An aspartate, flanked by a leucine and an arginine, projects from a surface helix of the target, a phosphoglycolate phosphatase from Pseudomonadota. An 85-residue minibinder laid its strands across this helix and reached toward a neighboring one.

Target sequence: MTSRPEPTVQAFPALVFDLDGTLLDSVPDIGQALNRTLMDLGRPTVSPAQVRRFVGDGVRRLVERGLEATGGLPDAGAQDAALDRFMAIYGAIPADPACIFPGVLDTLRALAAAGHGLAVCTNKPEAITRDLLRDLGLLDLLAAVVGGDTLPQRKPAPEPLLAAIARMGASPAGALMVGDSENDVATARAAGVPVVAVTYGYSRVPVPELGADHVIDRFDALPGAIASLASRRA

Starting binder: DRRDRDDRRYYEYAVFLVYNDGGRRRSRYERRRFPRDNLDALEDYARDFLGSDDFDYDLLDDRLYEFTDRRTGRRVYLRRRDRRR

Computed backbone of the complex, before any changes:
Amino acid sequence: MTSRPEPTVQAFPALVFDLDGTLLDSVPDIGQALNRTLMDLGRPTVSPAQVRRFVGDGVRRLVERGLEATGGLPDAGAQDAALDRFMAIYGAIPADPACIFPGVLDTLRALAAAGHGLAVCTNKPEAITRDLLRDLGLLDLLAAVVGGDTLPQRKPAPEPLLAAIARMGASPAGALMVGDSENDVATARAAGVPVVAVTYGYSRVPVPELGADHVIDRFDALPGAIASLASRRA
Amino acid sequence: DRRDRDDRRYYEYAVFLVYNDGGRRRSRYERRRFPRDNLDALEDYARDFLGSDDFDYDLLDDRLYEFTDRRTGRRVYLRRRDRRR
């Protein structure tokens, strides 16, 4: 009996995922840490809707947006202090399995069982990302994790995505990016990699305007999207 | 049981380290366990990272310590993690 990979695995042996807004609903925990940081500074808090708009461009930009929304940016030293405090608070929040979007765990397990390599490429710092994924039971499914500080470059530059693919032992020609926002699409385009966008995430740009190769409303639709993209390449 | 009692003797901390390396601000995150109600253990860890006895600390809230080396500006943040439910 010959052991041939599924046609979808042959086309896309490497699947690379964004984290926040794609695999995890991070807004509640990020919001908790951001609002604690703001309150410690004597500032008003921000809403979950505001936090959703602040996420995606790395933790420094997240904290900057929180400060801008609640009285304005202080000097650079005070901005650094706020970032440091945010990181300390956020790193201490216990992982909540409820943050995993519906269908994510079962779908990732199915894709891994089918023979796809899986990786994460995120602008969140690598160590806290790995720690979070371990606590949520997702780290064992991943061949690679690339965070916002893993390389000098971050999304939308192509290097983090290319590094994730290389660490999986794959090439860009067999890779697919899955994300939720303009950074993910831009990274994929710069790397020459097709991209699936989810609609339920944190994009500040309307998802139909992102120019992704395929769009899905639920994560469990991903295997069908992969099959559709594989047939277009053939 | 004994594992439950041992867990109650320690708190897990999120550790965030801030330093300069070649004129560039750098940081590192990790988790560590420390004995409950033992500020000396936290100070010993901070002293070891800072490489100095010349530091201040502040309790920024009821669970967050900030240790700052007065000479270098290197910092250690230790925040107690809540117990997972």
């Amino acid at each position: 009996m010959t052991s041939r990979p599924e046609p979808t695995v042959q086309a896309f042996p490497a699947l690379v995922f964004d984290l926040d807004g794609t695999l995890l609903d991070s807004v509640p925990d990020i919001g908790q840490a951001l609002n604690r940081t703001l309150m410690d500074l004597g500032r008003p808090t921000v809403s979950p809707a505001q936090v959703r708009r602040f996420v995606g461009d790395g933790v420094r930009r997240l904290v900057e947006r929180g400060l801008e929304a609640t009285g304005g940016l202080p000097d650079a030293g005070a901005q650094d202090a706020a970032l440091d405090r945010f990181m300390a608070i956020y790193g201490a929040i216990p992982a909540d399995p409820a943050c995993i979007f519906p269908g994510v765990l079962d779908t990732l397990r199915a894709l891994a069982a089918a023979g796809h390599g899986l990786a994460v490429c995120t602008n969140k710092p690598e160590a806290i990302t790995r720690d979070l994924l371990r606590d949520l039971g997702l780290l064992d499914l991943l061949a690679a994790v690339v965070g916002g500080d893993t390389l000098p470059q971050r999304k939308p530059a192509p290097e983090p995505l290319l590094a994730a693919i290389a660490r999986m032992g794959a090439s860009p020609a067999g890779a697919l990016m899955v994300g939720d926002s303009e950074n993910d699409v831009a990274t994929a385009r710069a790397a020459g990699v097709p991209v699936v966008a989810v609609t339920y995430g944190y994009s500040r740009v309307p998802v139909p305007e992102l120019g992704a190769d395929h769009v899905i409303d639920r994560f469990d639709a991903l295997p069908g999207a992969i099959a559709s993209l594989a047939s277009r390449r053939a | 049981d004994r594992r439950d009692r041992d867990d109650r003797r320690y708190y897990e901390y999120a550790v965030f380290l801030v330093y300069n390396d070649g004129g560039r601000r750098r940081s590192r995150y990790e988790r560590r366990r420390f004995p409950r109600d033992n500020l000396d253990a936290l100070e010993d860890y901070a002293r070891d990272f800072l490489g100095s006895d010349d530091f201040d600390y502040d309790l920024l809230d009821d669970r967050l310590y900030e240790f700052t080396d007065r000479r270098t500006g290197r910092r250690v943040y230790l925040r107690r993690r809540d117990r997972r439910r």

All structures and binding outcomes described here were computed by a prediction model, and none was measured.

That aspartate was the target's D84. Further along its helix came the uncharged M87, A88, I89, G91 and A92, while the neighboring helix carried the acidic D131 and D135. Every replacement was made in the binder, and each mutant was compared with the parent sequence, meaning the best design up to that point.

## Mutant 1: R79Y and D82L

R79, on strand 5, lay against the target's A88, I89 and A92, and the loop residue D82 rested on target P94. Owing to R79Y and D82L, the predicted complex weakened, and both were dropped. The new side chains touched the same partners, so the contacts did not explain the loss.

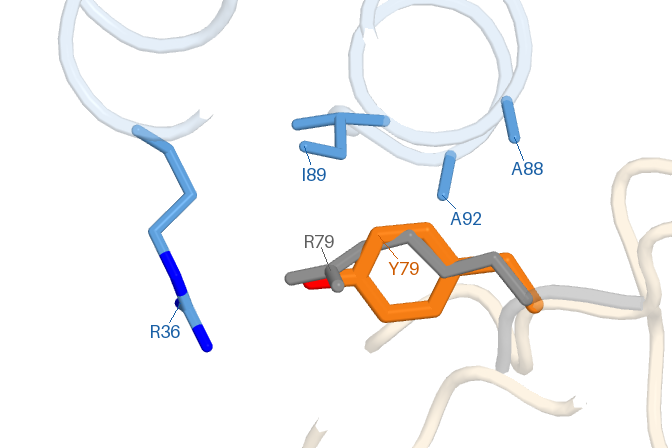
R79Y near target R36, A88, I89 and A92, with the old side chain gray, the new one orange and target residues blue. Here and below, any dashes link polar atoms that lie close in one sampled model; the discussion ignores those that don't recur across predictions.

## Mutant 2: R25G and R79L

The loop residue R25 touched target D80 and formed a salt bridge with D84, close to the like-charged R60. R79 covered the target's A88, I89 and A92. Here R25G with R79L sharply lowered predicted binding, and the model could not place the binder reliably. Glycine removed a partner for D84 and may have loosened the loop, although leucine could have shared the blame.

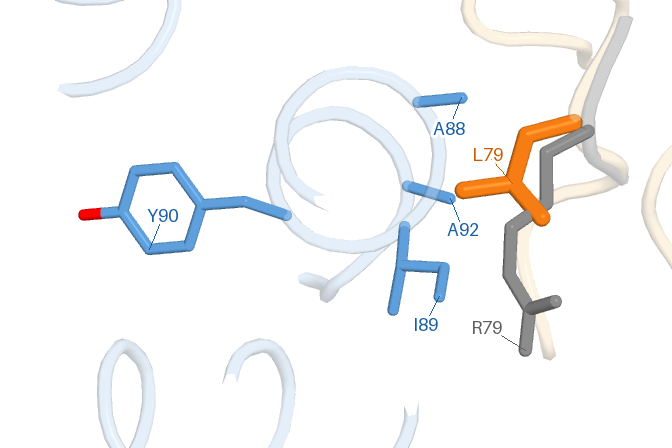
R79L, laid onto the parent's pose, with target A88, I89, Y90 and A92.

## Mutant 3: V18L and Y77G

V18, on strand 1, grazed target D84, while Y77, on strand 5, pressed against D84 and A88. According to the model, V18L with Y77G likely diminished binding greatly. No dependable pose emerged. Glycine forms strands poorly and offers none of a ring's packing surface, which made it the likelier cause.

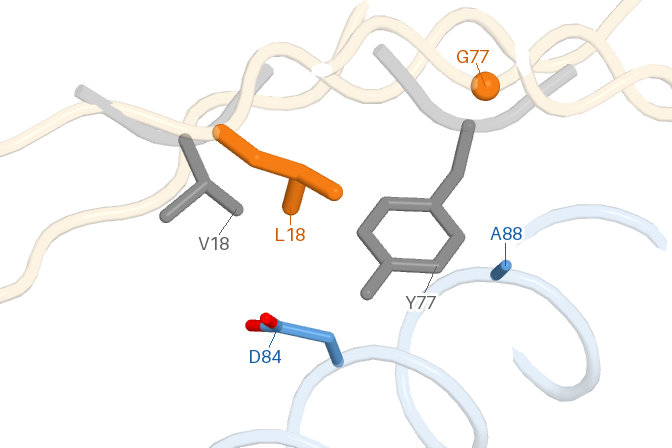
Y77G and V18L beside target D84 and A88.

## Mutant 4: E66R and D82R

E66, on strand 4, had no lasting contact with the target, and D82 lay on target P94. With E66R and D82R, the modelled complex held about as well as before, and the parent sequence was retained. R66 also found no regular partner, and R82 only brushed target A92 and P94. Tolerance of both charge reversals suggested that neither acid was essential.

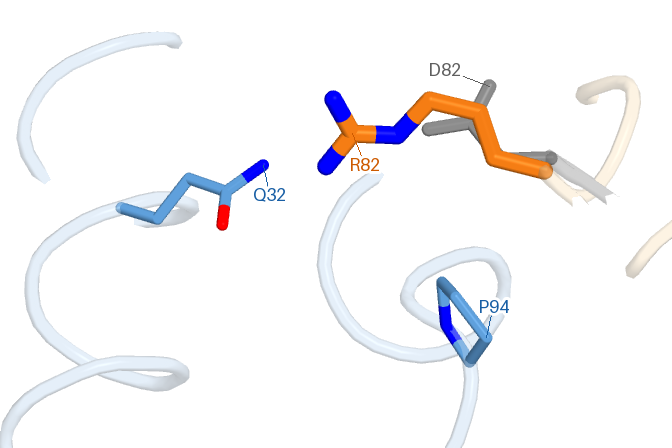
D82R with target Q32 and P94.

## Mutant 5: R25W and L64E

R25 paired with target D84, and L64, on strand 4, lightly touched target R85 and A88. Here R25W with L64E lowered predicted binding steeply, leaving no trustworthy pose. Tryptophan may have been too bulky for its place, or glutamate may have put a charge against the nonpolar A88. The two effects could not be separated.

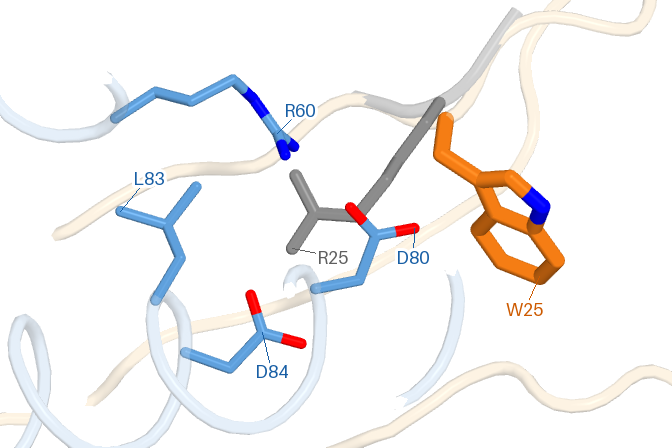
R25W, overlaid on the parent's pose, with target R60, D80, L83 and D84.

## Mutant 6: L64F and D82E

L64 only just reached the target's R85 and A88, and D82 sat against its P94. By the model's account, L64F with D82E likely enhanced binding, and this mutant became the parent sequence.

F64 settled onto target A88 and I89, whereas E82 merely skimmed A92 and P94. Binder D61 no longer lay near the like-charged target D40, and binder R79 lost its contact with A88. The larger ring plausibly covered the nonpolar patch better than leucine had, though it was never tested alone.

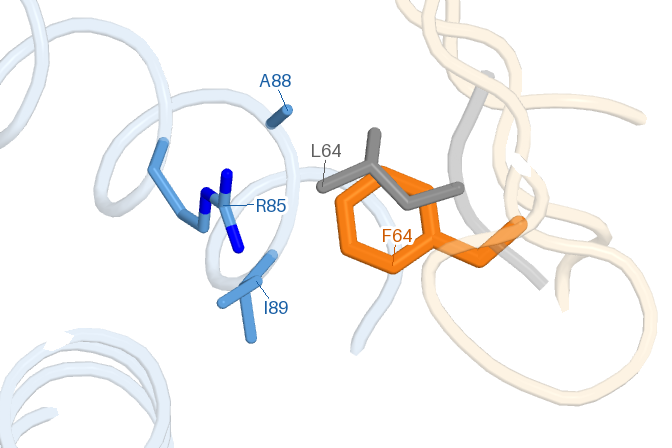
L64F beside target R85, A88 and I89.

## Mutant 7: Y29R and R75K

Y29, on strand 2, touched target G91, A127, I128 and D131, hydrogen bonding to D131 and the G91 backbone. R75, on strand 5, formed a salt bridge with target D84. Owing to Y29R and R75K, the computed complex weakened.

K75 kept its bridge, and R29 kept the backbone bond while forming a salt bridge with D131. However, binder R31 lost its hold on D131, and binder A14 left G91. The new arginine seemed to take its neighbor's partner, a reminder that a new salt bridge need not be a net gain.

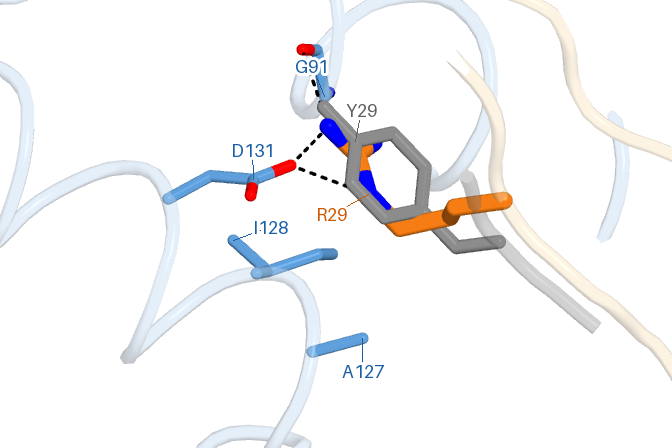
Y29R among target G91, A127, I128 and D131.

## Mutant 8: V18K and E82D

V18 now rested against target D84, and E82 grazed target A92 and P94. Here V18K with E82D cut predicted binding severely, and the binder's placement became uncertain. Aspartate at 82 had been tolerated in the starting design, so suspicion fell on the lysine. Even beside an acid, a long charged side chain may have fitted poorly in valine's space.

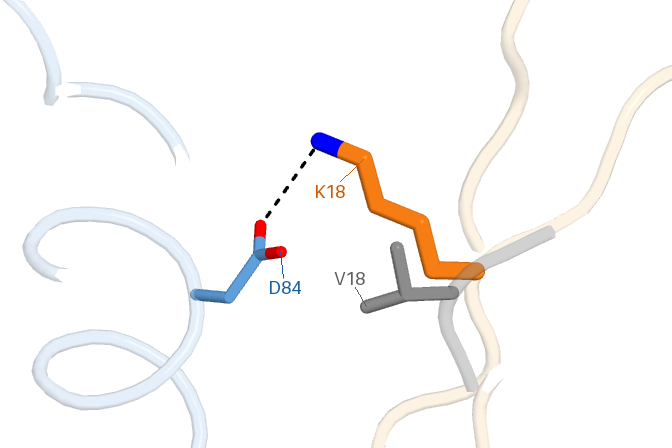
V18K next to target D84.

## Mutant 9: R31M and E82D

R31, on strand 2, formed salt bridges with target D131 and D135, while E82 lay loosely by A92 and P94. The model indicated that R31M with E82D likely diminished binding by a wide margin.

M31 scarcely reached target G91 and D131, and binder R81 lost its hydrogen bond to the G91 backbone. D82 gained a backbone hydrogen bond with target A92 and leaned on P94, but this apparently could not repay the loss of a positive charge facing the acidic helix.

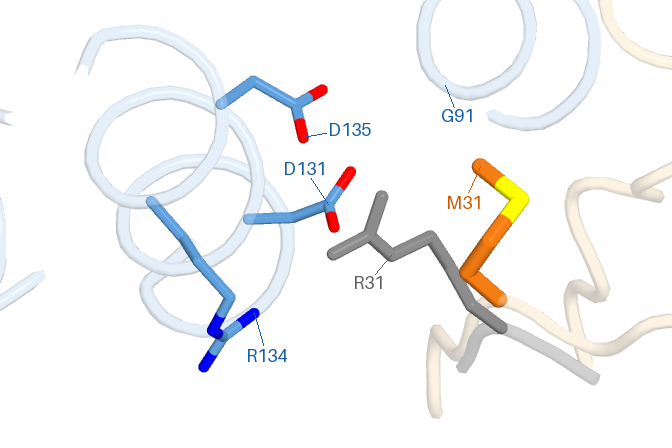
R31M with target G91, D131, R134 and D135.

## Mutant 10: F16V and R25Y

F16, on strand 1, lay over target D84, M87 and A88. R25 still bridged to D84 while sitting near the target's positive R60. Owing to F16V and R25Y, the predicted complex strengthened greatly, and both entered the parent sequence.

V16 kept the same partners, and Y25 lay against target D80 and D84, hydrogen bonding to the latter. Binder S27 also bonded to D84, and A14 and R79 reached target A88, although Y29 and Y77 gave up some contacts. Tyrosine probably relieved the repulsion from R60, and the smaller valine may have let the sheet settle closer. Neither could be credited alone.

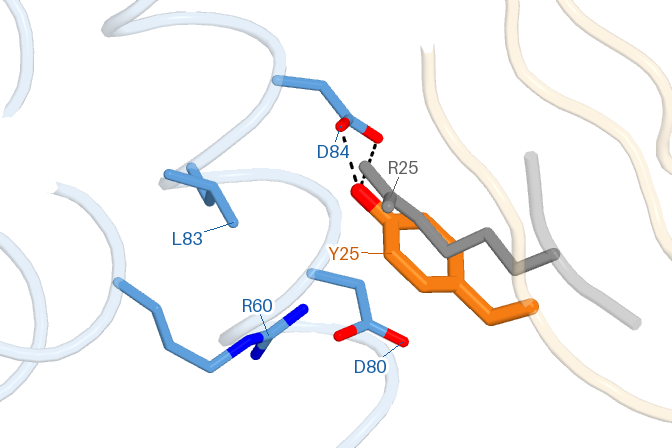
R25Y with target R60, D80, L83 and D84.

## Mutant 11: V18A and R79A

V18 touched target D84, and R79 spanned target A88, I89 and A92, near the like-charged R36. Here V18A with R79A kept predicted binding about steady, and neither was adopted.

A18 hardly reached D84, and A79 touched only A88. Binder L60 also left target R85, and R75 lost its bridge to D84. Relief of the repulsion from R36 may have offset these losses.

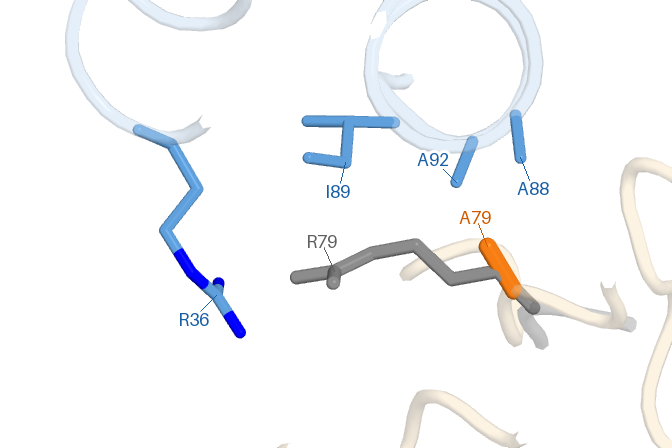
R79A with target R36, A88, I89 and A92.

## Mutant 12: R31F and R81Y

R31 paired with target D131 and D135. The loop residue R81 also paired with D135, lay on target G91 and A92, and bonded to the G91 backbone. From what the model said, R31F with R81Y likely diminished binding drastically.

The binder adopted a different pose, with both rings on target P156 and A157 and F31 also on A190. Removing both partners of the acidic helix probably cost the binder an anchor that set its position.

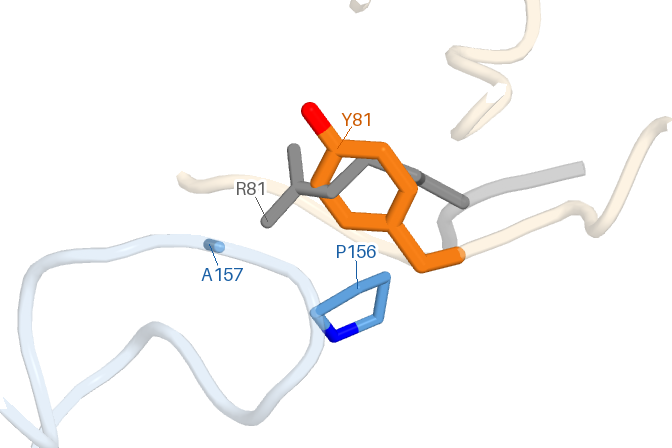
R81Y with target P156 and A157, the old binder laid onto the new pose.

## Mutant 13: Y29L and E66D

Y29 sat among target M87, G91, A127 and I128 and hydrogen bonded to D131, while E66 now brushed target R85. Owing to Y29L and E66D, the modelled complex became much weaker.

L29 retained only M87 and I128, and D66 had no regular partner. Binder A14, L60 and R75 lost contacts too, although Y25 gained a bond to the target's D80 backbone. Leucine likely lacked the reach and polar tip with which tyrosine had spanned the two helices.

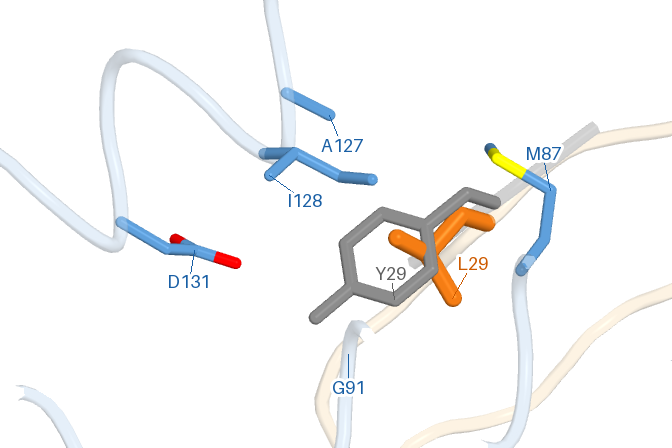
Y29L among target M87, G91, A127, I128 and D131.

## Mutant 14: Y19S and Y57L

Neither Y19, on strand 1, nor Y57, on strand 3, touched the target consistently. Here Y19S with Y57L raised predicted binding, and both were carried into the parent sequence. The new residues also stayed out of the interface, so contacts offered no explanation. An effect on the binder's own fold was one possibility.

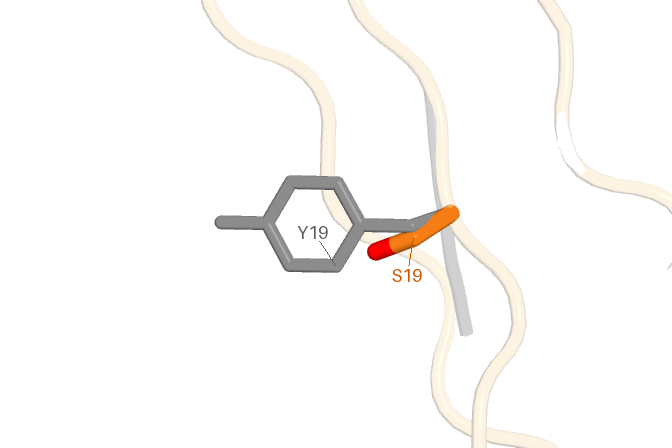
Y19S, with no target residue near enough to be drawn.

## Mutant 15: R9N and R79A

The loop residue R9 had no stable target partner, and R79 lay along target A88, I89 and A92. In the model's estimate, R9N with R79A likely diminished binding.

N9 stayed clear of the target, A79 kept only A88, and binder R81 lost a bond to the target's I93 backbone. Binder D61 and E66 gained salt bridges with target R36 and R85, respectively. Because R79A had been tolerated in mutant 11, either R9N mattered or the cost of alanine depended on the surrounding sequence.

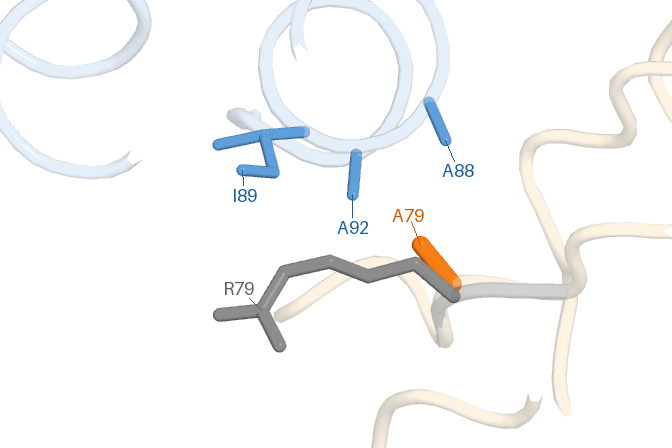
R79A beside target A88, I89 and A92.

## Mutant 16: V18A and E30F

V18 leaned on target D84, whereas E30, on strand 2, made no persistent target contact. Owing to V18A and E30F, the predicted complex weakened severely, and no reliable pose remained. V18A had been tolerated in mutant 11, which pointed tentatively to E30F. It may have disturbed the strand that presented Y29 and R31.

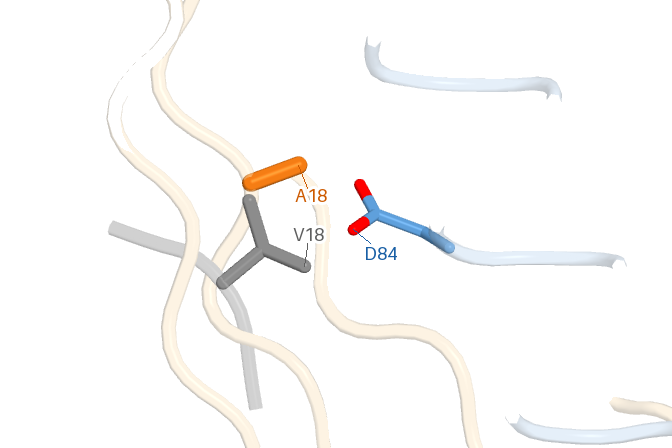
V18A, placed on the parent's pose, next to target D84.

## Mutant 17: L60H and E66N

Binder L60, on strand 3, lay against target R85, which E66 touched lightly. Here L60H with E66N lowered predicted binding.

H60 only grazed target D40, and N66 found no steady partner. Binder R75, Y77 and R81 lost contacts with target D84, R85 and G91, respectively. These scattered losses suggested a small shift of the sheet, which could not be assigned to either replacement.

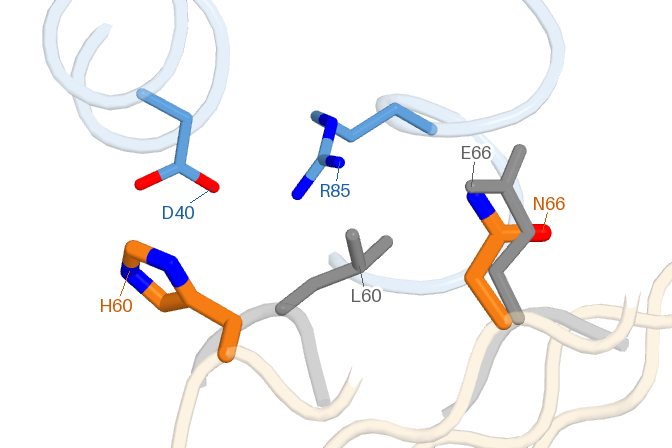
L60H and E66N with target D40 and R85.

## The resulting design

The best design was mutant 14, which carried F16V, Y19S, R25Y, Y57L, L64F and D82E. It was predicted to bind far better than the starting binder, with a confidently modelled interface.

Final binder: DRRDRDDRRYYEYAVVLVSNDGGRYRSRYERRRFPRDNLDALEDYARDFLGSDDFDLDLLDDRFYEFTDRRTGRRVYLRRRERRR

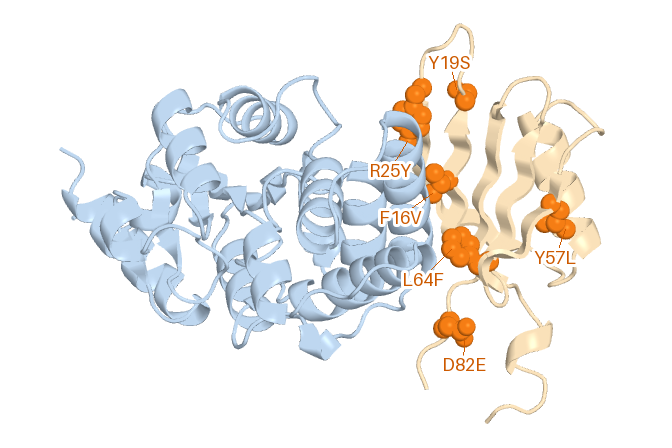
The whole final complex, with the target pale blue, the binder pale orange and side chains that differ from the start as orange spheres.

Around target D84, the predictions favored hydrogen bond donors at binder Y25 and S27, a positive charge at 75, a ring at 77 and compact valines at 16 and 18. Along the target's R85 to A92, they favored a small A14 and nonpolar cover from L60 and F64, with less consistent support for R79. Between the helices they preferred tyrosine at 29, and facing target D131 and D135, arginines at 31 and 81. Binder position 82 appeared permissive.

Since replacements came in pairs, the warnings remained inferences. The predictions disfavored glycine at binder positions 25 or 77, tryptophan at 25, lysine at 18, glutamate at 64, phenylalanine at 30, leucine or arginine at 29, and the removal of the arginines that met the target's acidic helix.